# Editing a minibinder against a PadR family regulator

The binder covers a helical surface of its target, a DNA-binding PadR family transcriptional regulator from Micromonosporaceae, along with neighbouring strands and loops. This surface mixes aromatic rings and prolines with acidic side chains and arginines.

Target sequence: MAGSMVDGALVAVLDVLLDAWDRQAEVHGWEIMHRSRRSGPVVYRALDRLEEMGWITASWEALKAGEQRPRLRYYRIVAEKVDLARARTAGYHRPSPRLRPRFGT

Starting minibinder, 83 residues: MLTPREVMIDLVKAFENAGKNRDKTPEESMEEKMSKYSLKELKEALEALKEDLEETKDKEPRFLKRMKEDFADYLEFYIKKKE

Modelled complex:
Amino acid sequence: MAGSMVDGALVAVLDVLLDAWDRQAEVHGWEIMHRSRRSGPVVYRALDRLEEMGWITASWEALKAGEQRPRLRYYRIVAEKVDLARARTAGYHRPSPRLRPRFGT
Amino acid sequence: MLTPREVMIDLVKAFENAGKNRDKTPEESMEEKMSKYSLKELKEALEALKEDLEETKDKEPRFLKRMKEDFADYLEFYIKKKE
């Protein structure tokens, strides 16, 4: 309860990223916002801190030749940090999300 | 009547809070919000957002820039779908 909102948000964001890692999937900031139930500034600040710590990377989607849609930025955990991330999220219980189509589909 | 910058601010604020809705995805929430504006208003808001990103690039934390960039990409995608 007295913990900072940044700490809680960081754990919530990591949980979403770990789930994506287990599924070999990319995660957009919008999906993280949805599944963590947190505001954009809170989520993006947490993502920025995790990237600064070297725990995640951000990269633009690679579009196929001829595709004319906006590129989506996605995030993933650095493989060497997965065990540390699991330890940090131990005991966290993410709210049960409704399954939704991913952004752009 | 809102200016393009005022429309852009309204949309960015809505995006900032879209994740907190249990019943709607951020995409669903934003589509409802954007449907209240004409395509012309949305196009002008997108240009205002691009100007804002340039004006604030050295003044705002990187995480806000990234959030706004991701929304700008979505807004552009939405506009193209509706044309």

All structures here are predicted, and every change in binding is computed from them rather than measured. Each design is made from the running best, initially the starting minibinder, and its edits carry forward only where stated.

## 1. F77Y

The binder's F77, in helix 4, lies against target R69. With tyrosine here, computed binding is essentially unchanged. Y77 keeps the same contact, so the hydroxyl appears to add little.

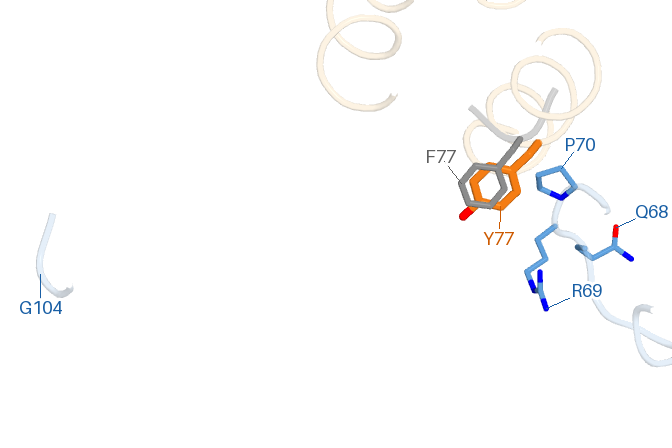
F77Y beside target Q68, R69 and P70, with the old side chain in gray, the new one in orange and target residues in blue. These views use one predicted model apiece and draw its polar contacts as dashes; the description keeps to bonds found in a majority of the models.

## 2. E16Q

In binder helix 1, E16 touches target P41 and forms a backbone-to-backbone hydrogen bond with G40. Glutamine is predicted to leave binding about the same. Both contacts persist, as suits a bond that needs no side-chain charge, although binder M30 and F71 lose touch with target W30.

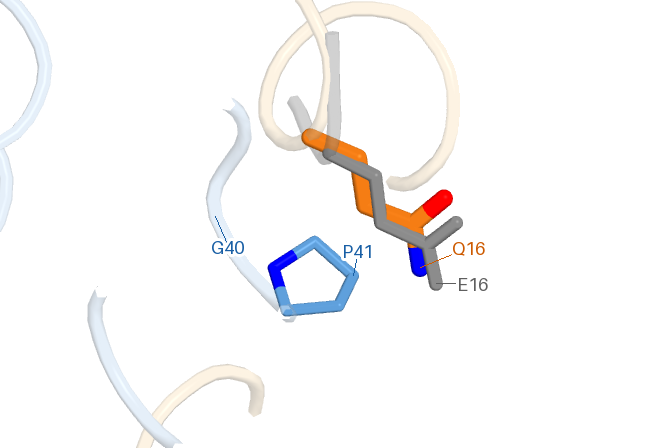
E16Q with target G40 and P41.

## 3. F63Y

F63, in binder helix 4, nestles among target P41, Y44, R45 and D48. The tyrosine design is level with the running best by the score. Y63 meets the same residues, suggesting that the ring common to both does the work.

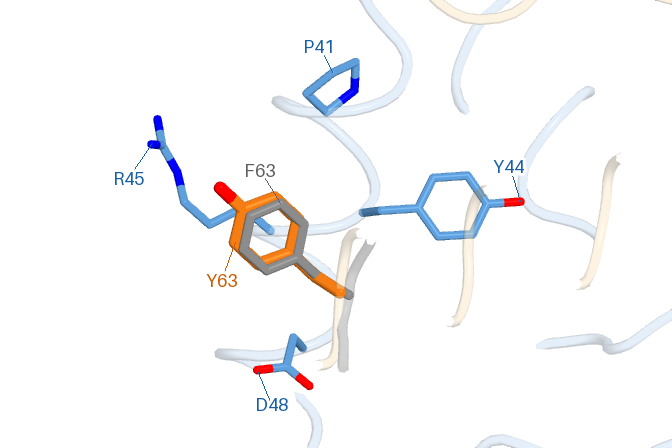
F63Y among target P41, Y44, R45 and D48.

## 4. T25D

The binder's loop residue T25 rests on target H34. Computed binding hardly moves with aspartate. D25 still touches H34, with no apparent benefit from its charge, while binder F71 loses contact with target W30.

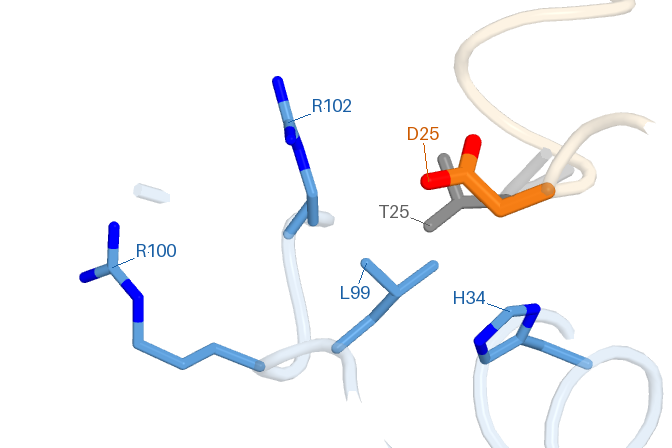
T25D with target H34, L99, R100 and R102.

## 5. D23S and D70W

Binder D23, in a loop, only grazes target R98. D70, in binder helix 4, lies against target Y44, hydrogen bonds to it and forms a salt bridge with R73. Together, the edits are predicted to weaken binding greatly.

S23 has no lasting target contact. W70 trades the aspartate's partners for target W30, L72 and a hydrogen bond to the R71 backbone. Nearby, binder R62 loses its salt bridge to target E51, and binder R66 gains one to target D48. Losing D70's polar contacts is the likelier cause, though the edits are not separated.

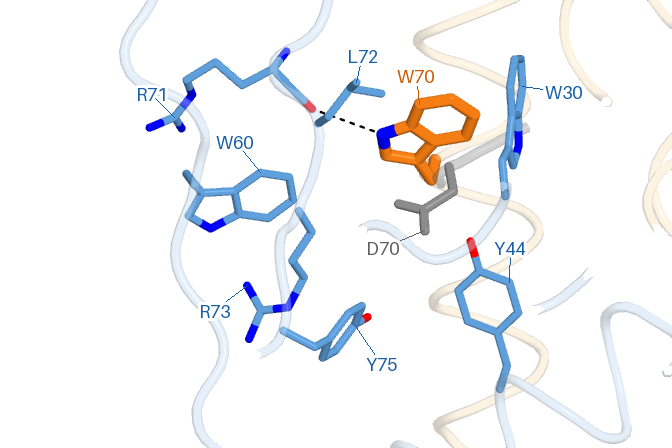
D70W with target W30, Y44, R71, L72 and R73.

## 6. F15Y and E27F

F15, in binder helix 1, touches target W30 and M33, while E27, in helix 2, also leans on W30. The pair is predicted to have little effect on binding. Both new rings keep those contacts, and Y15 adds a hydrogen bond to target Y44, while binder T25 leaves target H34. The new bond may only repay the cost of taking a hydroxyl out of water.

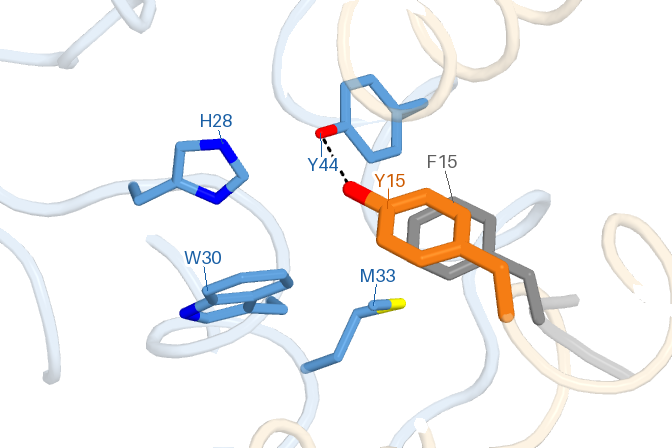
F15Y with target W30, M33 and Y44.

## 7. M67I and E69V

Both positions are in binder helix 4, where M67 fits against target G40, P41 and Y44, and E69 forms a salt bridge with target R73. Computed binding goes down.

I67 keeps the methionine's partners, but V69 gives up the salt bridge and touches target W60. Contacts shift elsewhere too, with gains at target Q68 and P70 and losses at W30, M33 and H34. The missing charge pair is a plausible cause, but this design alone cannot establish it.

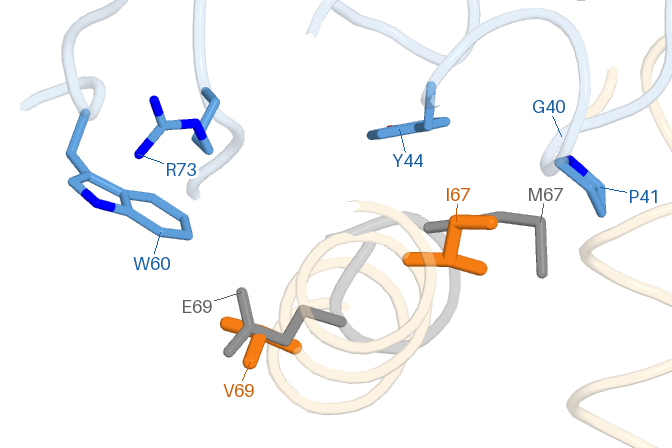
M67I and E69V with target G40, P41, Y44, W60 and R73.

## 8. E27R and R62K

Binder E27 lies on target W30, and R62, in binder helix 4, forms salt bridges with target D48 and E51. By the score, this design is on a par with the running best. R27 still lies on W30, whereas K62 only brushes D48. R62's salt bridges may therefore contribute little, unless the two edits offset each other.

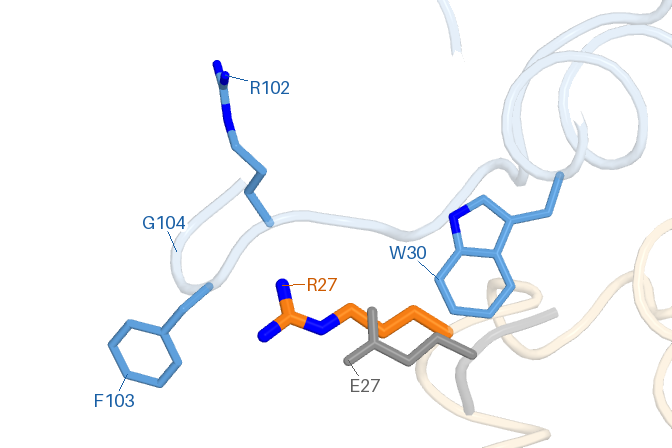
E27R with target W30, R102 and F103.

## 9. R66Y and D70Y

R66, in binder helix 4, pairs with target E51 and lies against R73 despite their like charges. Binder D70 bonds to target Y44 and R73. The two tyrosines are predicted to impair binding severely.

Y66 retains only the R73 contact, and Y70 meets target W30, P70 and L72. Both positions lose their salt bridges, and binder R62 also parts from target E51. Aromatic packing seems a poor substitute for this polar network, though neither edit can be blamed alone.

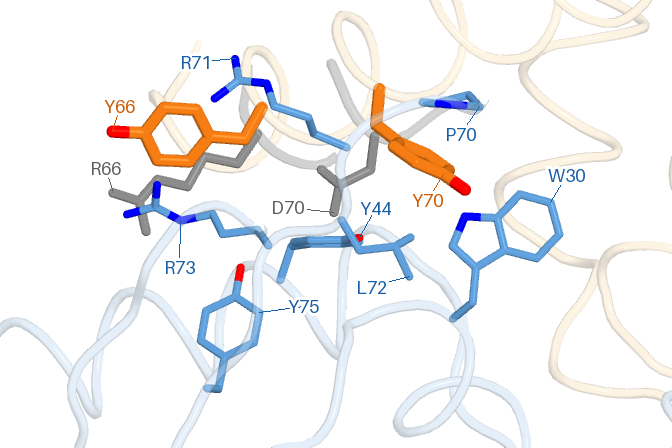
R66Y and D70Y with target W30, Y44, P70, L72 and R73.

## 10. D73E

D73, in binder helix 4, touches target P70. Lengthening it to glutamate is predicted to strengthen binding, and this design becomes the running best.

E73 now lies against target W60. Binder Y74 gains contact with target P70 and binder F77 with Q68, while binder T25 and F71 lose target H34 and W30, respectively. The longer side chain may let this end of the helix settle better against the target's loop.

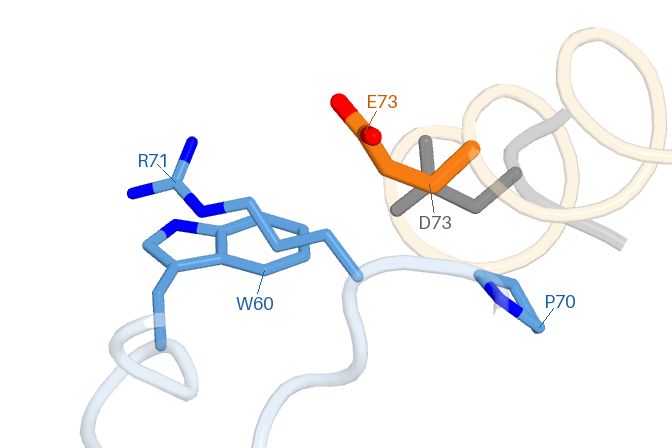
D73E with target W60, P70 and R71.

## 11. M67I

With E73 carried forward, binder M67, which contacts target G40, P41 and Y44, is edited alone. Computed binding holds steady. I67 covers the same patch, so either hydrophobic side chain seems to fit. This points to E69V as the liability in design 7, although the backgrounds differ at position 73.

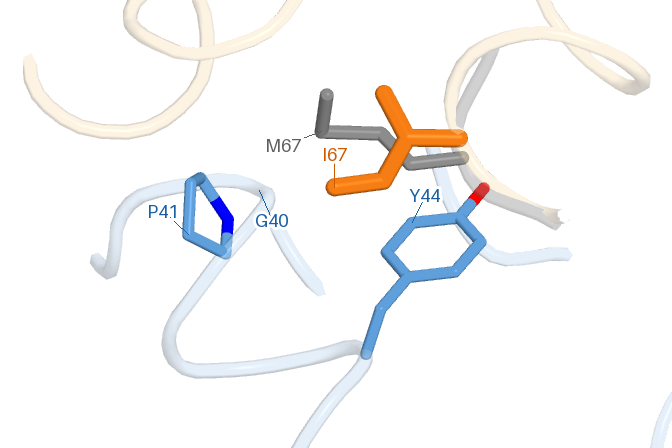
M67I with target G40, P41 and Y44.

## 12. E73N

Binder E73 rests on target W60. Asparagine is predicted to bind about equally well. N73 exchanges that contact for a hydrogen bond to the backbone of target R71, suggesting that this position needs neither a negative charge nor packing against W60.

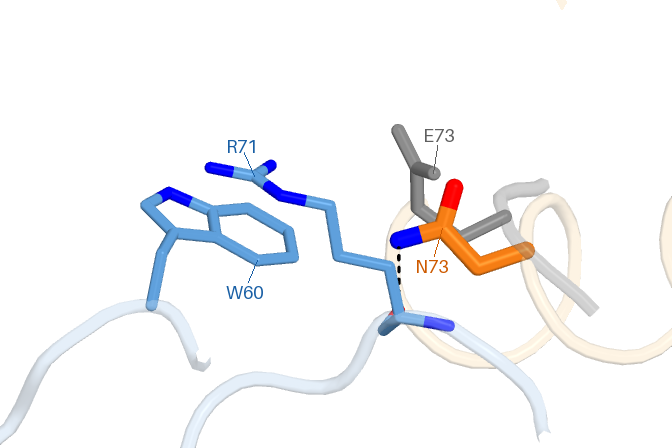
E73N with target W60 and R71.

## 13. R62K and D70M

Binder R62 pairs with target D48 and E51, and binder D70 with target Y44 and R73. The edited design is inferior by the score.

K62 keeps only the D48 salt bridge. M70 turns to target W30, W60 and L72, and binder E69 also loses its salt bridge to target R73. Since R62K is tolerated alongside E27R in design 8, removing D70 is the more probable cause.

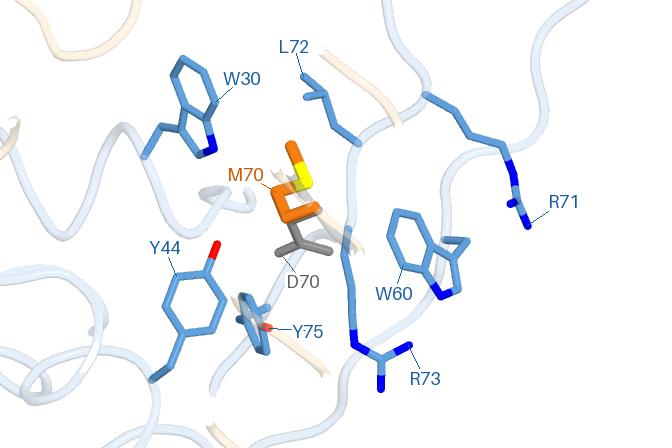
D70M with target W30, Y44, W60, L72 and R73.

## 14. K20L and F77W

K20, in binder helix 1, lies along target R38 and S39. In the running best, binder F77 touches target Q68, R69 and P70. No appreciable change in binding is predicted. L20 keeps only R38, and W77 meets the same loop residues as before, so the larger ring apparently finds little more to cover.

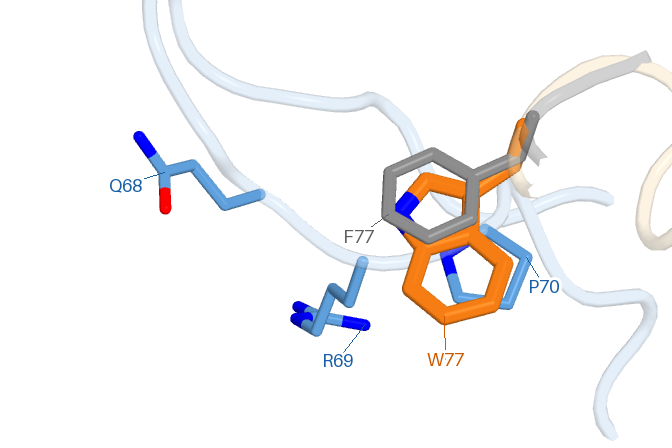
F77W with target Q68, R69 and P70.

## 15. R62H

Binder R62, the partner of target D48 and E51, becomes histidine. Computed binding stays about where it was. H62 touches D48 and hydrogen bonds to it, while binder F63 adds a backbone hydrogen bond and binder R66 a salt bridge to the same residue. These may make up for the arginine's lost salt bridges.

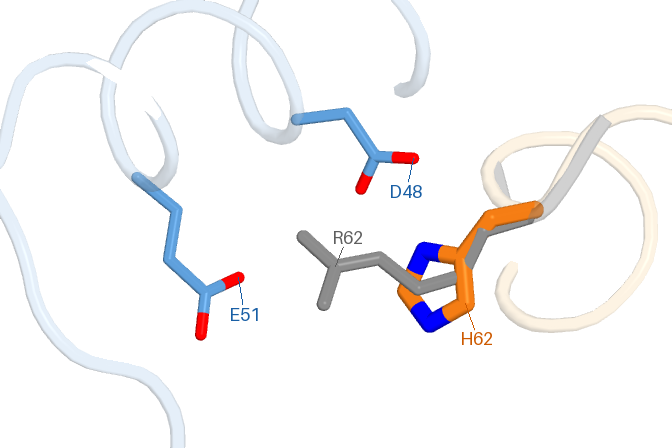
R62H with target D48 and E51.

## 16. P26V and E73A

P26, in binder helix 2, sits against target W30 and H34, and binder E73 against target W60. The pair is predicted to improve binding, making this the running best.

V26 keeps the proline's partners and also reaches target M33, while A73 only skims W60, P70, R71 and L72. Binder T25 regains target H34, and binder E27 hydrogen bonds to target W30, though it also nears the like-charged E31. The contacts that binder Y74 and F77 gained in design 10 disappear. Valine may fill the hydrophobic patch better, and alanine may favor the helix while shedding an unneeded charge, but neither edit is tested alone.

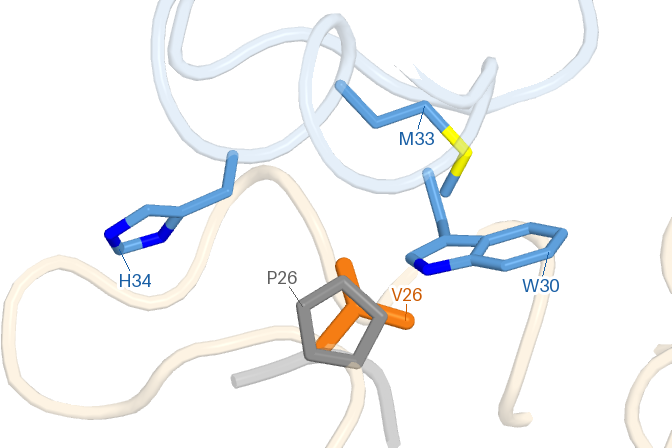
P26V with target W30, M33 and H34.

## The overall best design

Design 16 is the overall best and is far superior to the start by the score. Its net edits are P26V and D73A, the latter reached by way of glutamate.

Final sequence: MLTPREVMIDLVKAFENAGKNRDKTVEESMEEKMSKYSLKELKEALEALKEDLEETKDKEPRFLKRMKEDFAAYLEFYIKKKE

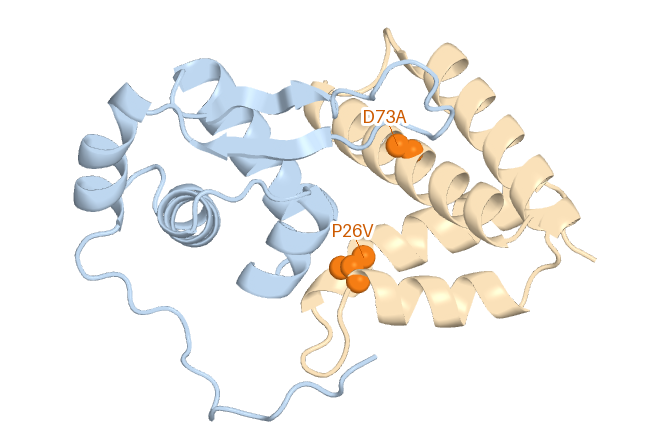
The final complex, with the target in pale blue, the binder in pale orange and side chains that differ from the start as orange spheres.

## What this target wants from a binder

The predictions favor acidic side chains at binder positions 69 and 70, facing target R73. In the final design, D70 also hydrogen bonds to target Y44 and Y75. Hydrophobic or aromatic replacements here are best avoided: every design containing one has weaker computed binding, although each also carries a second edit.

Around this polar core, the predictions favor nonpolar cover for two patches. Target P41 and Y44 take an aromatic ring at binder position 63 and methionine or isoleucine at 67. Target W30, M33 and H34 are covered by an aromatic ring at binder position 15 and, in the best design, valine at 26.

At binder position 73, designs with glutamate, asparagine or alanine (the last together with V26) are favored over the aspartate-bearing start. Position 62 accepts arginine or histidine facing target D48, and position 77 accepts phenylalanine, tyrosine or tryptophan against the target's loop. Adding a hydroxyl or a larger ring at binder positions 15, 63 or 77 brings no predicted gain in the designs tried.